Client: The target is the ribosomal subunit interface protein from Sinobacterium, possibly one domain of it.
Target sequence: MQKQLQLVFNHVESSDGLKELAATLLEKIESLNSDITSCHIVFAAEPNHQFSVTIEMQAMHNAFESTATDADAYSALRQAFKKLNRILQDHSGKLRASRYDSEQPVVEEPYDTDQEEAVA
Starting binder, a minibinder: SEEERLLREVARAIREARRRDPRYRIVYFGFVKFPDGRMVSFSIDPEGRLEPEGGPTPEEFREALRRHARSLRRLLRRVRRYLRRLRRR
Both the structures and the binding outcomes discussed here are computed, from how good the modelled interfaces look; none is measured.

The first trial is E53R + L75M. Glu53 is on the binder's third strand and Leu75 on its second helix. What do they touch, and what does the pair do?

Consultant: The model cannot place the parent sequence on the target with confidence, so neither residue has a contact worth naming. With both mutations the design is predicted to bind worse, and the parent sequence stays. Arg53 and Met75 have no reliable contacts either. E53R reverses a charge and L75M keeps a nonpolar side chain, but nothing here shows which matters.

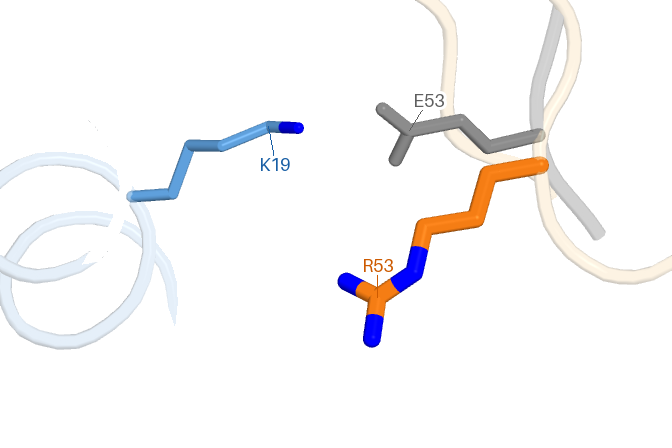
Close-up of E53R with the target's Lys19; the old side chain is gray, the new one orange and the target's residue blue. Only one of the repeated predictions is pictured each time, with dashes for its possible hydrogen bonds; the text follows the consensus of the predictions, so the two can differ.

Client: Next is G30R + V32L, both on the binder's first strand. What happens there?

Consultant: Gly30 and Val32 also lack dependable contacts in the parent sequence. The double mutant is less likely to bind, by the model, and is not carried forward. Its placement is still uncertain. Arginine puts length and charge where glycine has no side chain at all, which may be unwelcome, but V32L could share the blame.

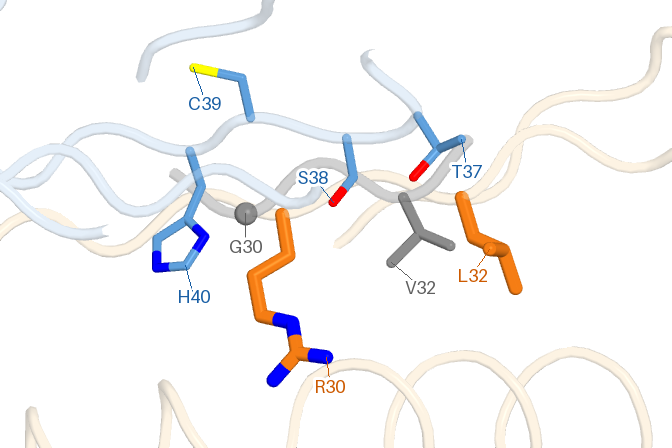
Close-up of G30R + V32L with the target's Thr37, Ser38, Cys39 and His40.

Client: Then a single mutation on the second helix, R74K. Does it matter which basic residue sits there?

Consultant: Arg74 has no trustworthy contact to lose. The swap is expected to leave binding about where it was, so the parent sequence is kept. Lys74 has no clear partner either. Both side chains are long and positively charged, which fits the lack of change.

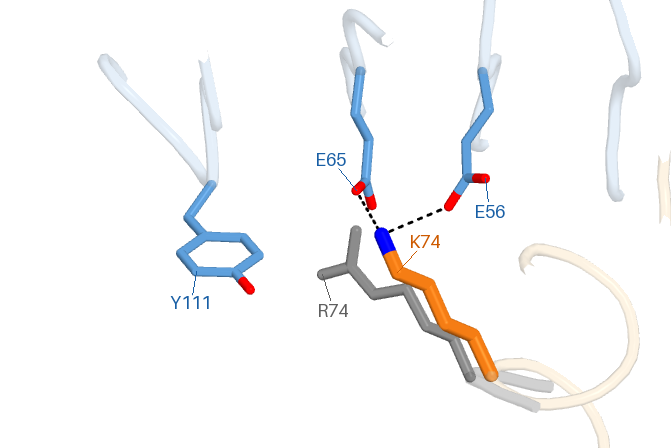
Close-up of R74K with the target's Glu56, Glu65 and Tyr111.

Client: I26L + F31I returns to the first strand. Both positions stay hydrophobic. Is that enough?

Consultant: Apparently not. Without a settled pose, no contacts can be assigned to Ile26 or Phe31, yet the pair is expected to be a weaker binder, and the parent sequence remains. Leu26 and Ile31 are no easier to place. F31I does remove an aromatic ring, a possible cost that this pairing cannot isolate.

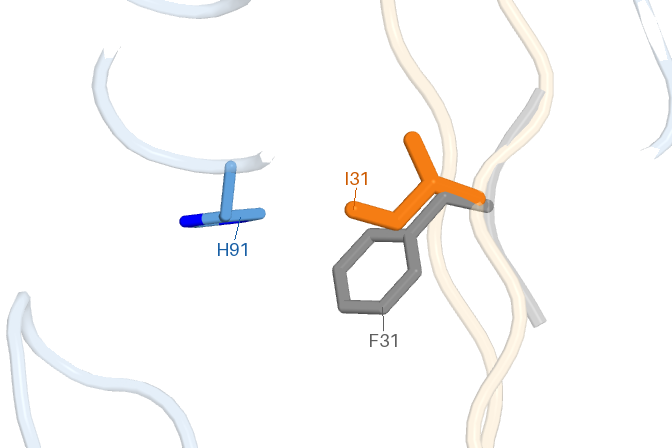
Close-up of F31I with the target's His91, the old binder laid onto the new pose.

Client: F29G, on the same strand, removes a whole aromatic side chain. What does that cost?

Consultant: Nothing noticeable, by the model: the mutant is about as likely to bind as the parent sequence, which stays in place. Neither Phe29 nor Gly29 has a confident contact. While the binder has no settled position, this result says little about what the site wants.

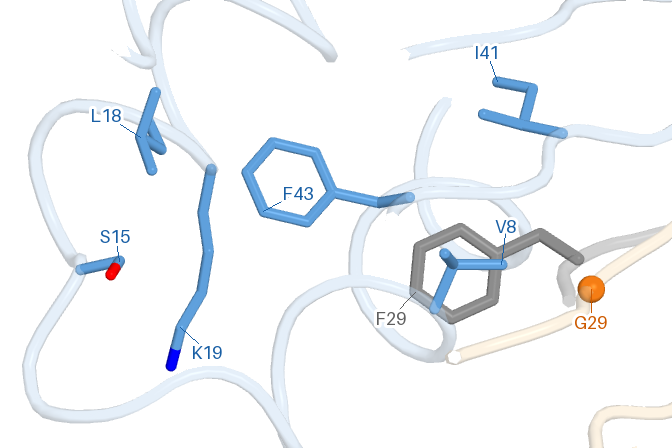
Close-up of F29G with the target's Val8, Ser15, Leu18, Lys19, Ile41 and Phe43.

Client: Now R67H + R74A, two arginines on the second helix. What do they do before and after?

Consultant: Neither arginine has an identifiable target partner. The predictions put the double mutant level with the parent sequence, so nothing is carried forward. His67 and Ala74 bring no reliable contacts. Losing the full charge of two arginines seems tolerable in this unsettled model.

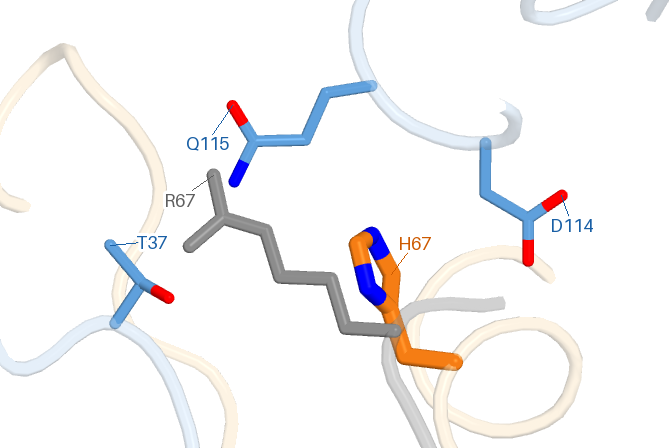
Close-up of R67H with the target's Thr37, Asp114 and Gln115.

Client: I26F + V27F puts two larger, aromatic residues side by side on the first strand. Is the extra bulk useful?

Consultant: Ile26 and Val27 start without clear contacts, and predicted binding hardly moves. The parent sequence is retained. Phe26 and Phe27 gain no dependable contact. Both sites stay hydrophobic, which may be why little changes.

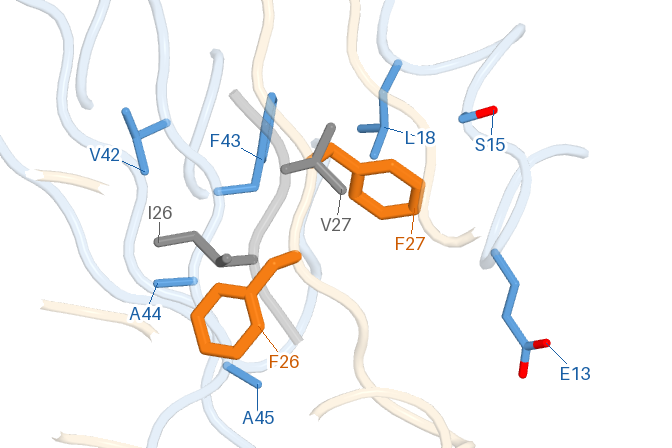
Close-up of I26F + V27F with the target's Glu13, Ser15, Leu18, Val42, Phe43, Ala44 and Ala45.

Client: R25Y + S71M changes a charged residue on the first strand and a small polar one on the second helix. What follows?

Consultant: Arg25 and Ser71 have no confident contacts beforehand. The pair is predicted to bind better and becomes the parent sequence. Contacts can now be read: Tyr25 lies against the target's Ala45 and shares a backbone-to-backbone hydrogen bond with it, while Met71 rests on His40, Val42 and Glu56. The new nonpolar surface probably helps, though the two contributions cannot be split.

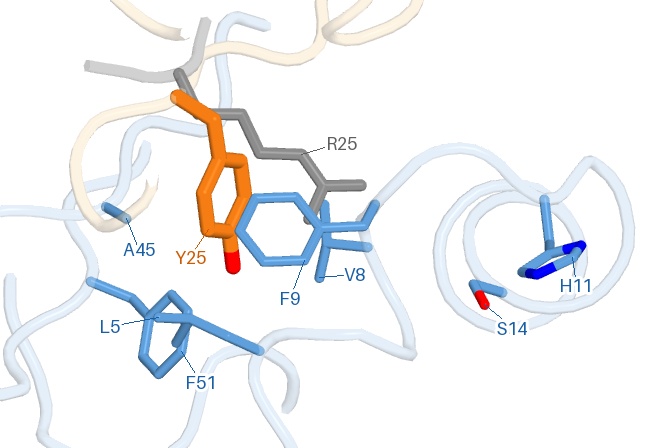
Close-up of R25Y with the target's Leu5, Val8, Phe9, His11, Ser14, Ala45 and Phe51.

Client: V32S alone comes next. Val32 only grazes the target's Thr37 and Ser38. Does a small polar residue do any better?

Consultant: Yes, it is expected to be a stronger binder, and Ser32 is carried forward. Its own contacts are just as slight as valine's. Elsewhere, the binder's Phe29 now reaches the target's Ser15 and Lys33 reaches Glu30, while Tyr25 no longer packs against Ala45. Serine may simply suit these polar neighbours better.

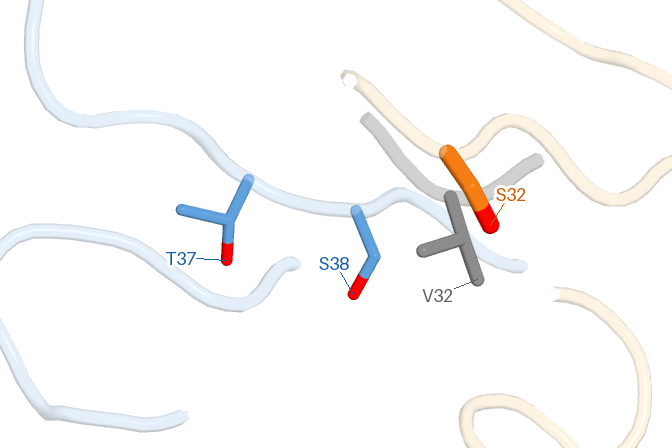
Close-up of V32S with the target's Thr37 and Ser38.

Client: F29H + H68F is next. Phe29 covers the target's Ser15, Leu18, Lys19 and Phe43 and has a backbone hydrogen bond with Ile41; His68, on the second helix, sits against His40. What changes?

Consultant: The double mutant is far less likely to bind, by the model, so the parent sequence stands. The whole pose shifts. His29 keeps the backbone bond but loses the side-chain packing, while Phe68 still touches His40. Histidine is more polar than phenylalanine and may fit the nonpolar part of this patch poorly, though H68F is not cleared.

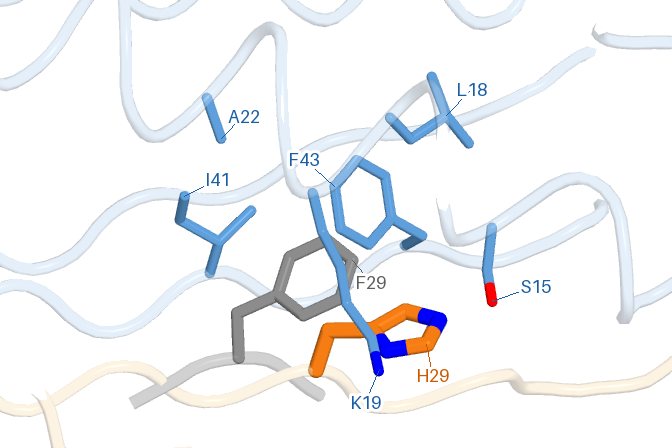
Close-up of F29H with the target's Ser15, Leu18, Lys19, Ala22, Ile41 and Phe43.

Client: Y25R + G30Q: Tyr25 now packs on the target's Val12 and is bonded backbone to backbone with Ala45. Gly30 only brushes Cys39. What do the replacements do?

Consultant: They are predicted to bind much worse, and the parent sequence is kept. Arg25 retains the backbone bond but not the packing on Val12, and Gln30 lightly meets Cys39 and His40. The pose moves too. A charged side chain is a poor match for nonpolar Val12, a likely part of the loss, with G30Q mixed in.

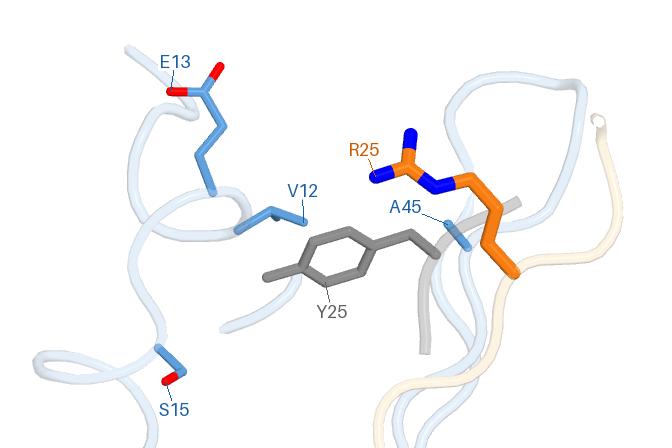
Close-up of Y25R with the target's Val12, Glu13, Ser15 and Ala45.

Client: Y25K + S43D tests another basic residue at 25, with the same tyrosine contacts at stake. Ser43, on the second strand, just reaches the target's Lys19. The outcome?

Consultant: A much weaker binder is expected, so neither mutation is kept. Lys25 holds the backbone bond and again loses Val12. Asp43 ends up near Phe9 and Asn10 in a shifted pose, and the salt bridge from the binder's Glu53 to the target's Lys19 disappears. Charge beside Val12 is again a plausible problem, but S43D may contribute.

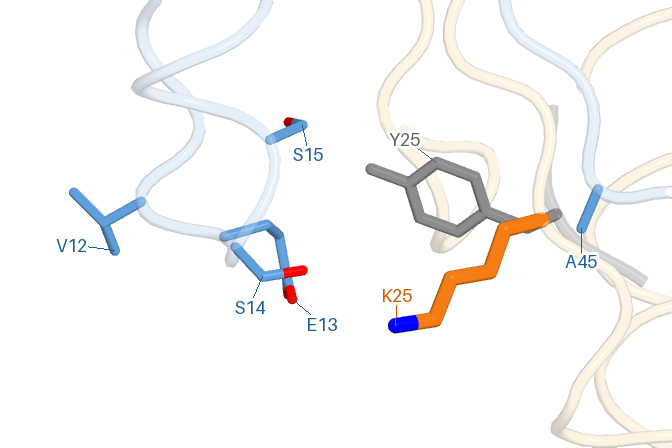
Close-up of Y25K with the target's Val12, Glu13, Ser14, Ser15 and Ala45.

Client: F29I is tried alone. Phe29 still packs on Ser15, Leu18, Lys19 and Phe43, with its backbone bonded to Ile41. Can a smaller hydrophobic residue replace it?

Consultant: It can: the mutant is more likely to bind, by the model, and becomes the parent sequence. Ile29 keeps the backbone bond but packs only on the target's Lys19, and the binder's Lys33 loses its packing on Glu30. A shorter contact list does not explain a gain, so the reason stays open.

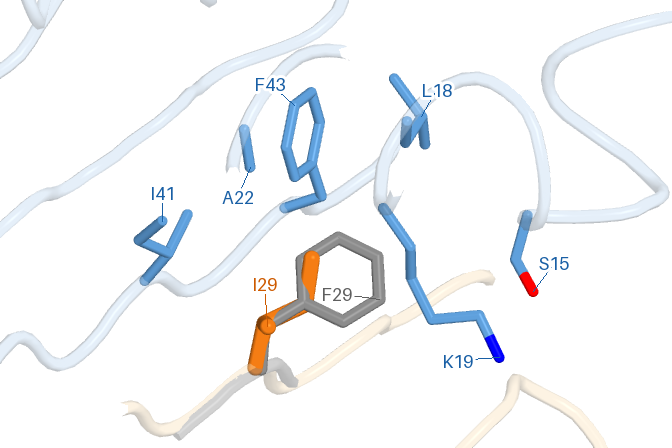
Close-up of F29I with the target's Ser15, Leu18, Lys19, Ala22, Ile41 and Phe43.

Client: I26D + F31H makes two first-strand sites more polar. Ile26 packs on the target's Ala44; Phe31 packs on Ala22, Ala23, Leu26, Cys39 and Ile41 and has a backbone bond with Cys39. What becomes of them?

Consultant: Predicted binding falls sharply, and the parent sequence stays. The model no longer finds a confident placement, so Asp26 and His31 have no contacts to report. Polar or charged groups probably suit these largely nonpolar surroundings badly, but the two losses cannot be weighed separately.

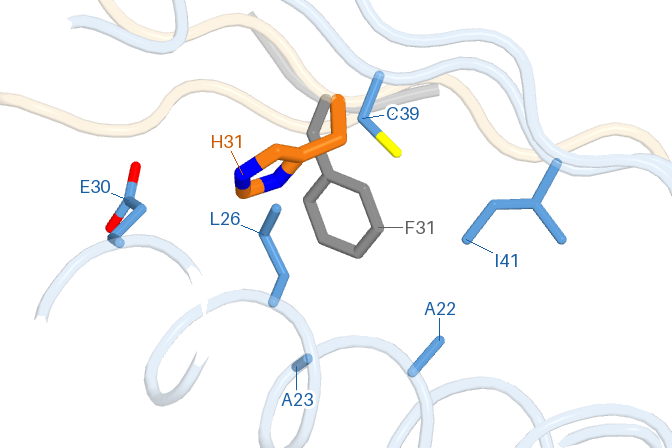
Close-up of F31H with the target's Ala22, Ala23, Leu26, Glu30, Cys39 and Ile41, the variant laid onto the earlier design's pose.

Client: Y28M + R74K: Tyr28 packs on the target's His40 and Val42 and hydrogen-bonds to His40, while Arg74 forms salt bridges with Glu56 and Glu65. How does the pair fare?

Consultant: It is predicted to bind about equally well, so the parent sequence is unchanged. Met28 keeps only Val42, and Lys74 keeps only Glu56. The contacts lost seem to count for little, perhaps because each site keeps part of its original character: nonpolar surface at 28, positive charge at 74.

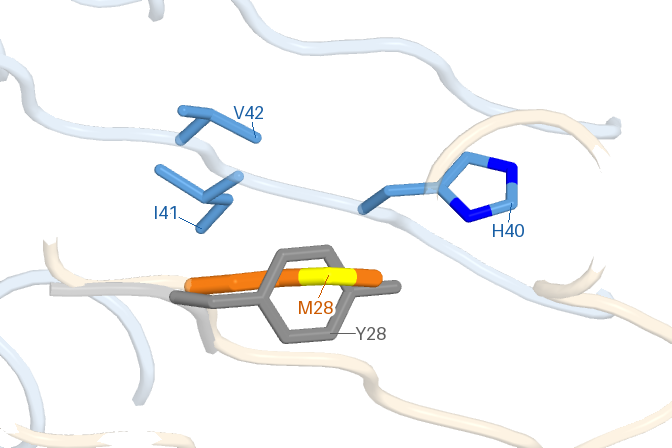
Close-up of Y28M with the target's His40, Ile41 and Val42, the old binder laid onto the new pose.

Client: R23M + E51K: Arg23, in a loop, grazes the target's Ala45, and Glu51, on the third strand, has a salt bridge with Lys19. Does losing that bridge show?

Consultant: Not in the outcome, which is essentially level, and the parent sequence is kept. Met23 grazes Ala45 as before. Lys51 lies loosely near Asp16 and Lys19; attraction to the first may offset repulsion from the second.

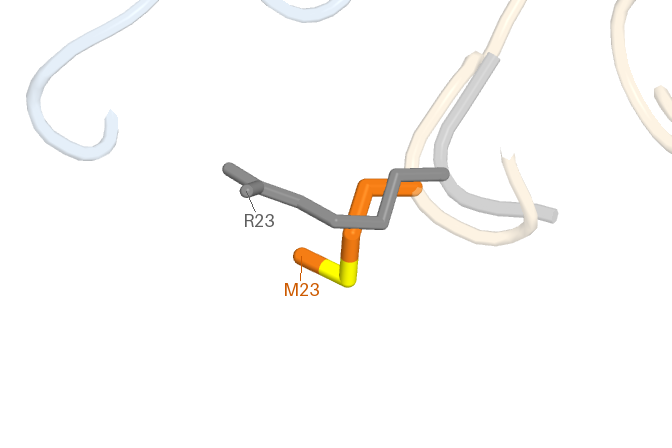
Close-up of R23M, with no target residue close enough to be drawn.

Client: G30A + R89Q: Gly30 brushes the target's Cys39, and Arg89, near the binder's end, has no steady contact. What does this pair do?

Consultant: It is expected to be a stronger binder, and both mutations are carried forward. Ala30 lightly touches Cys39 and His40, and Gln89 still touches nothing steadily. The binder's Lys33 packs on Glu30 again, while Tyr28 loses its hydrogen bond to His40. Alanine adds very little bulk, which may suit position 30, though R89Q came with it.

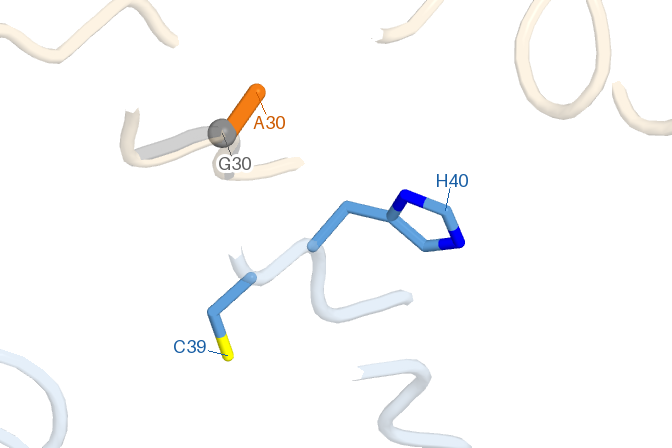
Close-up of G30A with the target's Cys39 and His40.

Client: H68F + L75I: His68 now hydrogen-bonds to the target's His40, and Leu75 lightly touches Val42. Does the exchange work?

Consultant: No, the pair is predicted to bind far worse, and the parent sequence remains. Phe68 packs on His40, but its side chain cannot replace the hydrogen bond. Ile75 loses touch with the target, as do Tyr28 with His40, Lys33 with Glu30 and Met39 with Leu26. The share of each mutation is unknown.

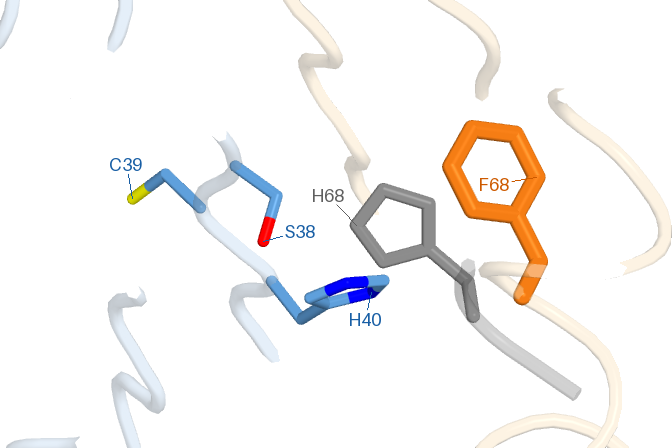
Close-up of H68F with the target's Ser38, Cys39 and His40.

Client: M71S + R74F: Met71 packs on the target's His40, and Arg74 has a salt bridge with Glu56. Is giving up that charge harmful?

Consultant: Not here. The pair is more likely to bind, by the model, and becomes the parent sequence. Ser71, the residue the starting design had, still packs on His40; Phe74 has no steady target contact. The contacts do not account for the gain.

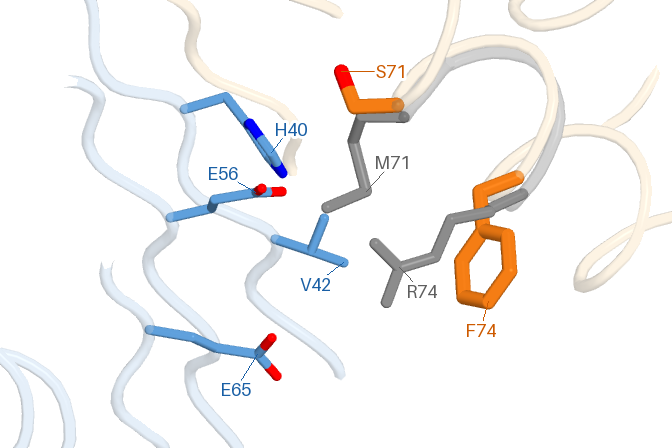
Close-up of M71S + R74F with the target's His40, Val42, Glu56 and Glu65.

Client: Which design is the overall best, then?

Consultant: That one, the last parent sequence. It is expected to be a far stronger binder than the starting design, and its modelled interface is confident.
Final binder: SEEERLLREVARAIREARRRDPRYYIVYIAFSKFPDGRMVSFSIDPEGRLEPEGGPTPEEFREALRRHARSLRFLLRRVRRYLRRLRRQ

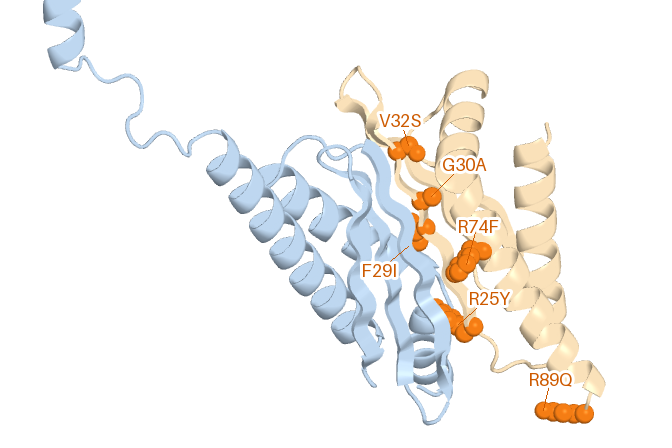
The whole final complex, with the target pale blue, the binder pale orange and the side chains that differ from the start shown as orange spheres.

Client: So what does this target want from a binder?

Consultant: The predictions favor a first strand that pairs with the target's strand from Thr37 to Ala45. Binder residues 25, 27, 29, 31 and 33 all make backbone hydrogen bonds to it, so their side chains decide much of the rest.

At 25, tyrosine is favored: it packs on Val12, Phe43 and Ala45 and its side chain bonds to the backbone of Val12. Arginine and lysine there both appear in much weaker pairs. At 29, isoleucine alone improves on phenylalanine, while histidine appears in a poor pair. At 31, phenylalanine fills a pocket of Ala22, Ala23, Leu26 and Cys39; isoleucine and histidine both come with losses, though always alongside a change at 26. Position 26 itself looks best left hydrophobic. Serine is favored at 32, and something small at 30, where arginine and glutamine belong to losing pairs and alanine to a winning one.

Charges work best opposite their partners: Arg18 with the target's Glu13, Lys33 with Glu30, Arg78 with Glu46. Glu51 pairs with Lys19, yet its replacement by lysine, alongside R23M, costs little. Position 74 does not seem to need its positive charge. On the second helix, His68 is worth keeping, since phenylalanine there appears in two much weaker pairs, neither of which isolates it.

What to avoid, then, is charge beside Val12, polar groups among the nonpolar residues around Phe31, and bulk at position 30.